Scientist: The target is [ribosomal protein bS18]-alanine N-acetyltransferase from Alphaproteobacteria.

Target sequence: MPHNLNDPSPDWLARLHARAFRGQRPWSADEFRNLLDSPHVFLSAHPHGFALGRVIADEAELLTLAVDPELRRQGTGRACLTGFCDTARARAATTAFLEVAADNAAAIALYKTAGFALTAIRRAYYKRQNAPDVDALVMTLSLAQPAQTLRPR

Starting minibinder: SDRDREREREREYRRAERIADVVTEIFSELSELEERSGSERVRRAARAAKAILRRIAAVLTRIMRGYPRQPAI

A model of the two together, with the target as the first chain:
């Protein structure tokens, strides 16, 4: 099915998620559809990536952020994350948070650059086949003061 | 069975999501009360109630993360 940035299909989301998260069970198209049925859930979609968020009360959770692995160096992850933060603010969130595998150095670096800070650790949260369990890092960002643009051309 | 367990996770998610609707509505009303009240006592009470709702939201978030079964990122 053709991709539409304004209304990407659950199939497109699931395919990109599977490409981005090769070592994990990918979320299915049905699961993305069920999440998107919620009025609390929102999508920040870009040609080669997306972020899925949810605001409950005034706290925004980044549920997943997926970028085409062949296009990672082109700023797509940062664009998805910026769109997530902007939409969360528009929905009156004052705090954003996420959980990321402690061994996902690339994602952790992206989140730190965007201003997220480590606030908790969930021990042995991710189960790995034929490998030790992996901690989840809980990272948070205040949305009350929008970040300045830090990237000149 | 695996199908029974999956249906149960979806029901739990849907119930938690409906509760989140109510929590968010209450939170929004308290925020408006806080913003518009001229009484510091009322504003302080609204802030205290919102802090409680954030804790409830955290519980709901944990329930909803059981669907999908594996966390993303």
């Amino acid at each position: 099915m053709p991709h539409n940035l304004n209304d990407p299909s659950p199939d497109w989301l699931a395919r990109l998620h599977a490409r981005a998260f090769r070592g994990q069970r990918p979320w299915s198209a049905d699961e993305f559809r069920n999440l998107l049925d919620s009025p609390h859930v929102f999508l920040s979609a870009h040609p080669h990536g997306f972020a899925l968020g949810r605001v409950i009360a005034d706290e925004a959770e980044l549920l997943t952020l997926a970028v085409d692995p062949e296009l990672r160096r082109q700023g797509t992850g940062r664009a998805c994350l910026t769109g997530f933060c902007d939409t969360a603010r528009a929905r009156a969130a004052t705090t954003a948070f996420l959980e990321v595998a402690a061994d996902n150095a690339a994602a952790i670096a992206l989140y730190k650059t965007a201003g997220f800070a480590l606030t908790a650790i969930r021990r042995a949260y991710y189960k790995r086949q034929n490998a030790p369990d992996v901690d989840a890092l809980v990272m948070t960002l205040s949305l009350a003061q929008p970040a300045q643009t830090l990237r000149p051309r | 069975s695996d199908r029974d367990r999956e249906r149960e996770r979806e029901r739990e998610y849907r119930r938690a999501e409906r509760i989140a609707d109510v929590v968010t509505e209450i939170f929004s009303e308290l925020s408006e009360l806080e913003e518009r009240s001229g009484s510091e006592r009322v504003r302080r009470a609204a802030r205290a109630a919102k802090a409680i709702l954030r804790r409830i939201a955290a519980v709901l978030t944990r329930i909803m993360r059981g669907y999908p079964r594996q966390p993303a990122i």

Every structure and binding outcome here is predicted from models, not measured.

The first mutant has A57G, in binder helix 2, and R69Y, in the tail loop. A57 grazes target I56 and A57, while R69 sits near the like-charged target R25. What happens?

Colleague: The pair is predicted to be harmless, and the starting design remains the baseline. G57 still grazes target I56, and Y69 finds no lasting partner. Removing the repulsion brings no evident gain.

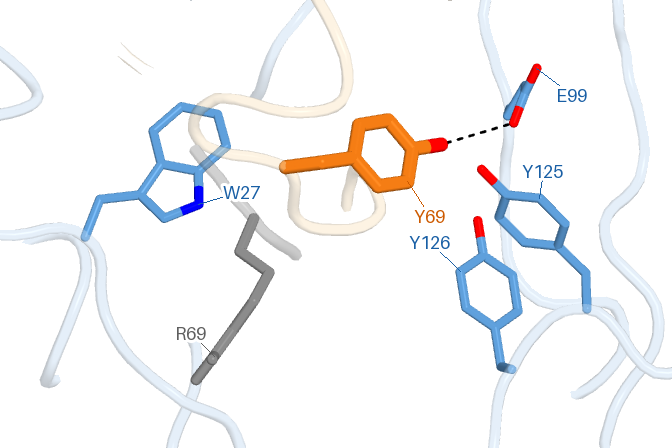
R69Y near target W27, E99, Y125 and Y126, with the old side chain gray, the new one orange and target residues blue. In every panel, a dashed line is a polar contact in that particular model; some don't hold up in repeat predictions, and the text doesn't count them.

Scientist: What about E10Y, Y13M, R54W and Y67N? On helix 1, E10 brushes target N34 and Y13 rests against target L35. Helix 2's R54 forms a salt bridge with target D58, and the tail's Y67 lies against target E31 and N34, hydrogen-bonding the latter.

Colleague: Predicted affinity falls sharply. The complex cannot be modelled reliably, so blaming the lost aromatic rings or salt bridge is conjecture.

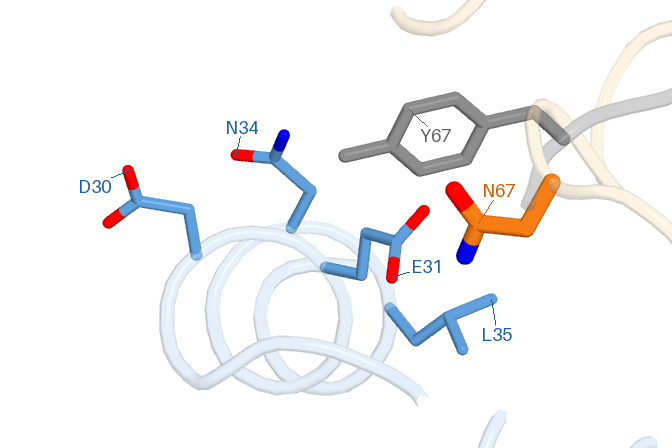
Y67N with target D30, E31, N34 and L35.

Scientist: And E17R, F27H, R54L and I73F? On helix 1, E17 hydrogen-bonds target S38 and touches H40, while F27 covers target A57 and D58. R54 has its bridge, and the terminal I73 meets target Y111.

Colleague: This mutant ranks far lower. Its placement is too uncertain to reveal which change matters.

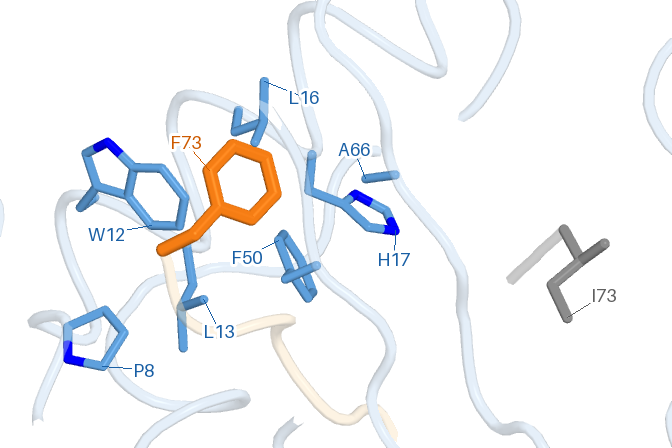
I73F overlaid on the earlier pose, near target W12, L16 and F50.

Scientist: Next come D21N, R54T, Q70V and I73Y. D21, on helix 1, hydrogen-bonds target H40, and the tail's Q70 skims target Q24, R25 and W27.

Colleague: Computed binding goes down steeply. N21 keeps the bond, V70 leans on target R25, and Y73 leaves target Y111. T54 offers target D58 only a neutral hydrogen bond, which may be part of the cost.

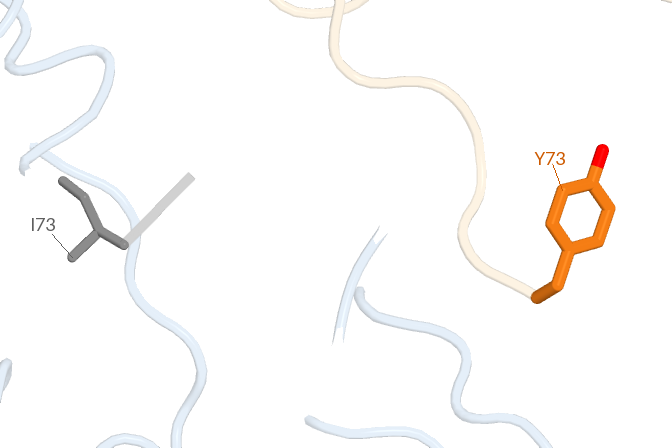
I73Y, with no target residue close enough to draw.

Scientist: How about A20S, A57I, T61V and M64E? Helix 1's A20 contacts target I56, which A57 grazes. On helix 2, T61 meets target F97, and M64 lies across target R54 and I56.

Colleague: It underperforms badly in silico, with no trustworthy pose. Possibly a hydroxyl and a charge are unwelcome beside the nonpolar target I56.

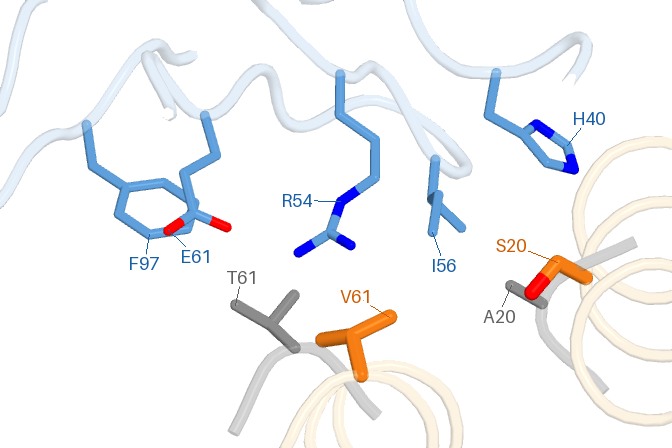
A20S and T61V with target H40, I56 and F97.

Scientist: Suppose E17L and D21P replace the hydrogen-bonding partners of target S38 and H40.

Colleague: That is predicted to be harmful. Both bonds vanish, although P21 touches target P39 and H40. Binder Y13 also loses target L35, and M64 loses target I56. Neither new side chain can hydrogen-bond, and proline may distort the helix.

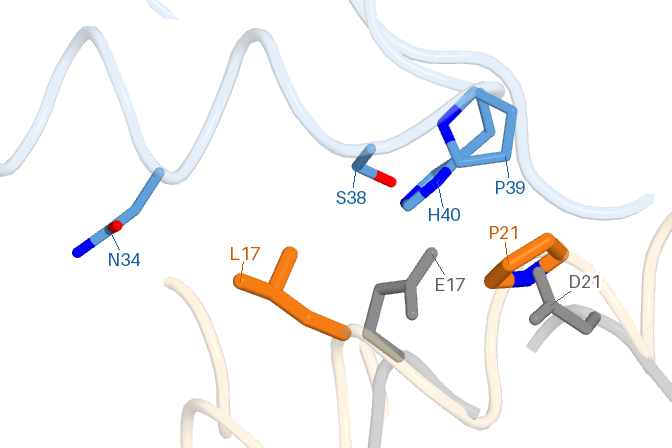
E17L and D21P with target S38, P39 and H40.

Scientist: What of T24I with Q70D? Helix 1's T24 touches target H40 and hydrogen-bonds the backbone of target A57, while Q70 makes only glancing contacts.

Colleague: Predicted affinity falls. I24 fits against target H40 and I56 but cannot make the backbone bond, and D70 merely brushes target R25. Extra nonpolar contact may be a poor trade for that bond.

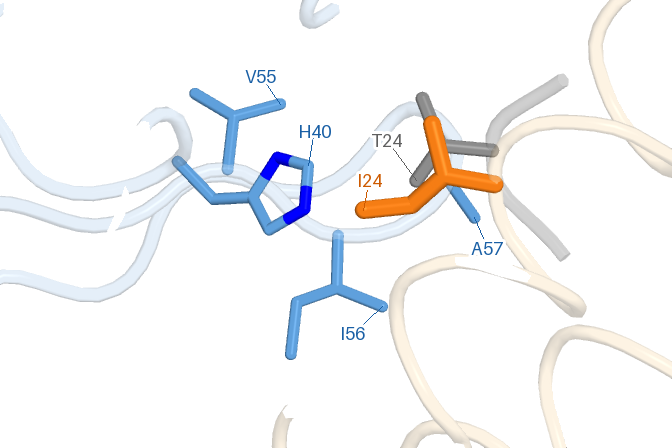
T24I with target H40, V55, I56 and A57.

Scientist: Now E17D and R62E. E17 bonds to target S38, and R62, on helix 2, has no stable partner.

Colleague: This mutant ranks higher and becomes the baseline. The shorter D17 keeps the bond, while E62 forms a salt bridge with target R122. Binder D21 adds a backbone bond to target H40, and R65 trades its bridge to target E61 for contact with Y125. The charge reversal plausibly helps, though neither change appears alone.

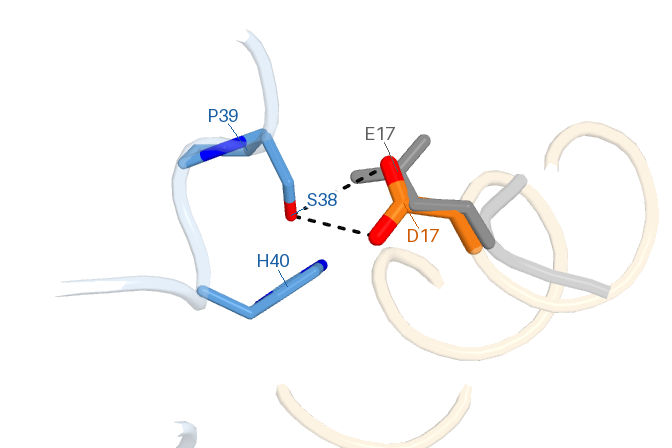
E17D with target S38, P39 and H40.

Scientist: On that baseline, take T24N, R54G, P71L and A72R. T24 bonds to target A57's backbone, and R54 bridges to target D58. In the tail, P71 rests on target Q24 and R25, and A72 grazes target K127.

Colleague: Computed binding holds about level, so the baseline stays. N24 hydrogen-bonds target H40 and the backbones of V55 and A57. L71 meets target Y125 and Y126, and binder R69 bridges to target E61. These gains may offset the bridge lost with G54.

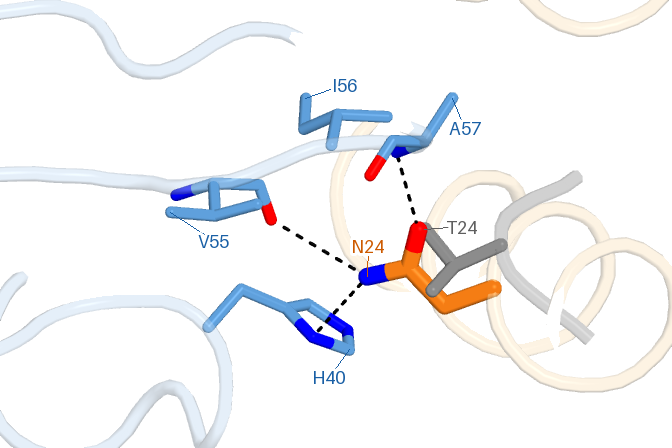
T24N with target H40, V55, I56 and A57.

Scientist: And T24N and A72R with P71H and I73V? In this baseline, I73 touches target G23 and Q24 and shares a backbone bond with target K127.

Colleague: Predicted affinity rises, making this the new baseline. N24 makes the same bonds and also contacts target I56, as does binder L60. The altered tail residues hardly engage the target. I infer that asparagine's amide, both donor and acceptor, suits this polar spot, this time with binder R54 retained.

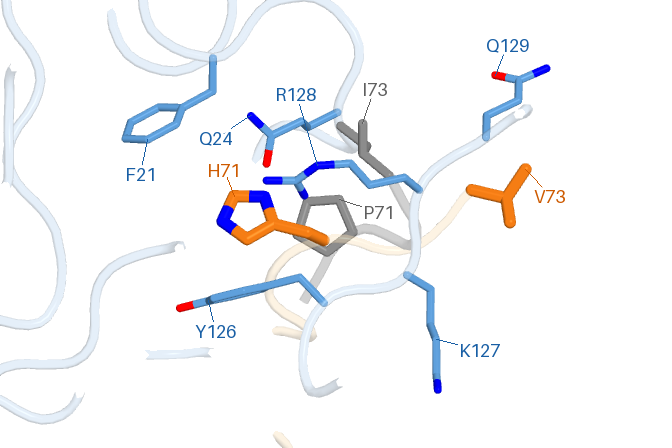
I73V and P71H near target Q24, Y126, K127 and Q129.

Scientist: What do E10R and R69H do? E10 now hydrogen-bonds target N34, and R69's backbone bonds to target R25.

Colleague: Neither bond seems essential, since the mutant ranks about the same and the baseline stands. Both new residues make only light contact, though binder R72 gains a possibly compensating bridge to target E61.

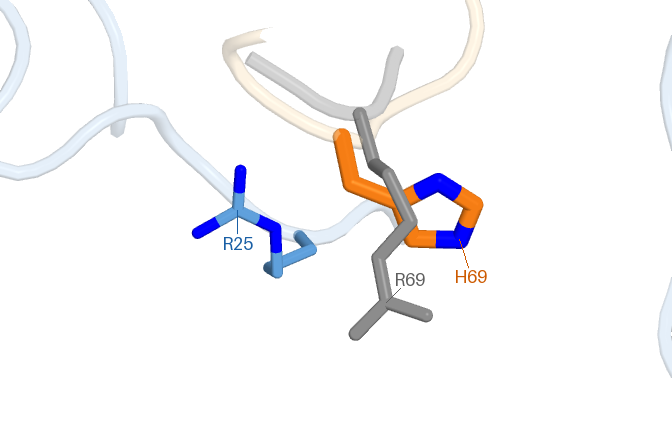
R69H beside target R25.

Scientist: Consider N24T, F27V, L30A and Q70N. N24 has its bonding network, F27 covers target A57 and D58, helix 1's L30 has no lasting contact, and Q70 skims target R25 and Y126.

Colleague: The set is predicted to be very harmful. The binder shifts, and T24 loses the bonds to target H40 and V55. N70 gains bonds to target H17, T64 and L65, but these apparently cannot make up for the changes on helix 1.

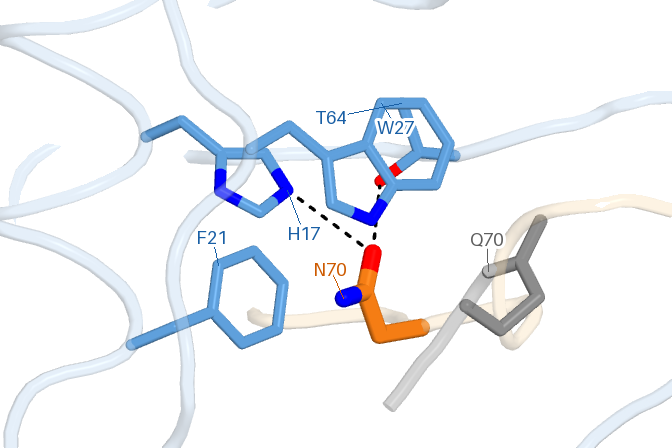
Q70N with target H17, F21, W27 and T64.

Scientist: Then N24S, Q70E, H71P and R72P? Apart from N24, these residues touch the target lightly at most.

Colleague: It underperforms in silico. S24 bonds only to target A57's backbone, binder L60 leaves target I56, and the new tail residues add little. Serine is probably too short to replace the amide, though the prolines could also contribute.

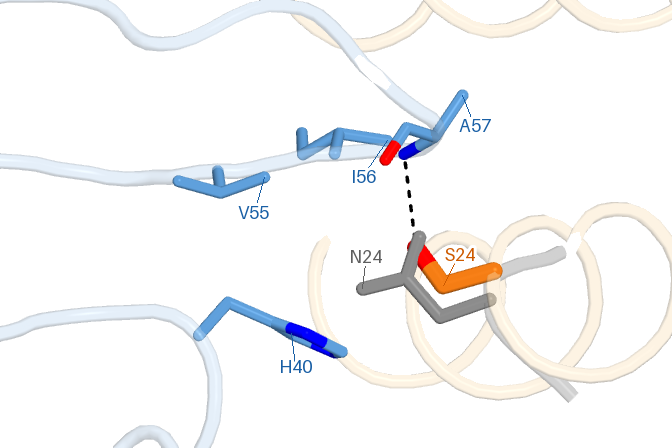
N24S with target H40, V55, I56 and A57.

Scientist: How does Y13K fare with R54M? Those residues contact target L35 and D58, respectively.

Colleague: Predicted affinity falls a long way, and the binder repositions. K13 touches target N34 instead, and M54 lies against target A57 and E59 without a salt bridge. Losing both a nonpolar contact and a charge pair may unseat the helices.

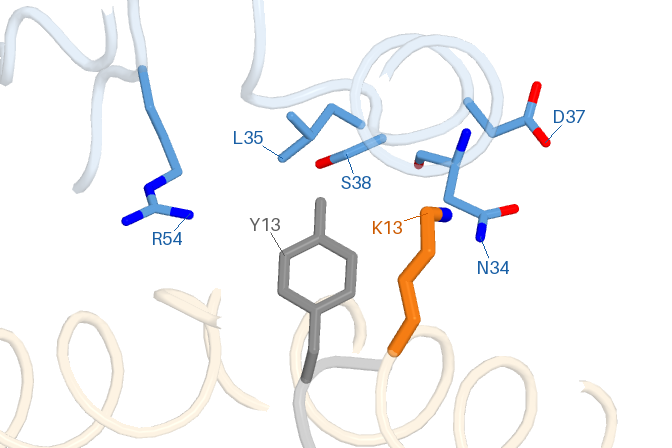
Y13K with target N34, L35 and S38.

Scientist: And E10Q with D17F, where the old residues hydrogen-bond target N34 and S38?

Colleague: Computed binding goes down heavily. Both bonds disappear as the pose moves, and binder Y13 loses target L35. F17 presses against target S38. Since an earlier mutant tolerates losing E10, I suspect the bulky ring.

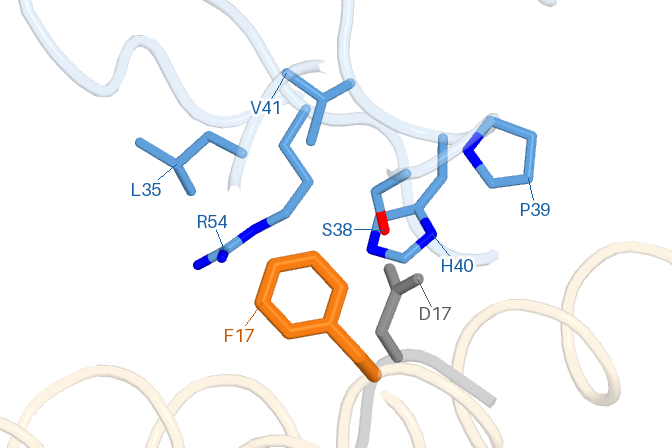
D17F with target L35, S38, P39 and H40.

Scientist: What about D17Q, M64L, R69A and H71N? D17 bonds to target S38, M64 spans target R54 and I56, R69's backbone bonds to target R25, and H71 has no regular partner.

Colleague: This mutant ranks lower. Q17 touches target S38 without bonding, and L64 no longer reaches target I56, both plausible costs. A69 keeps the backbone bond, which needs no particular side chain, and N71 makes only faint contact.

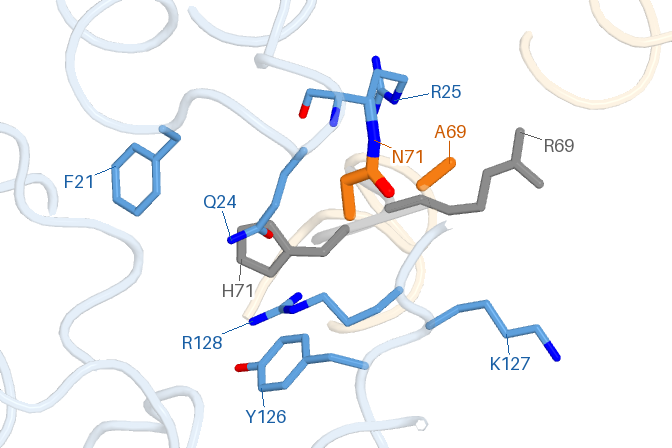
H71N and R69A near target Q24, R25 and Y126.

Scientist: Which design is best overall?

Colleague: The one carrying E17D, T24N, R62E, P71H, A72R and I73V. It ranks far higher than the start, with a confidently predicted interface.

Final sequence: SDRDREREREREYRRADRIADVVNEIFSELSELEERSGSERVRRAARAAKAILRRIAAVLTEIMRGYPRQHRV

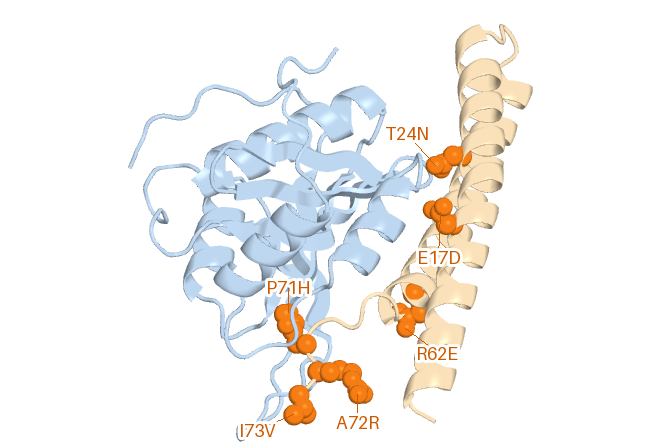
The final complex, with the target pale blue, the binder pale orange and side chains that differ from the start as orange spheres.

Scientist: So what does this target want from a binder?

Colleague: The predictions favor compact polar side chains on helix 1: D17 for target S38, D21 for target H40, and N24 for target H40 and the V55 and A57 backbone. They favor nonpolar contact from binder A20, L60 and M64 around target I56, with rings at 13, 27 and 67 against target L35, A57 and N34. Binder T61 and P68 add contact with target F97 and W27. Complementary charges pair binder R54, E62 and R65 with target D58, R122 and E99.

Binder positions 10 and 69 look tolerant, and extra tail contacts don't reliably help. The predictions argue against bulk at 17, proline at 21, charge at 13 or 64, and giving up the amide at 24 or the bridge at 54. Because the changes always come in groups, each single-position preference remains an inference.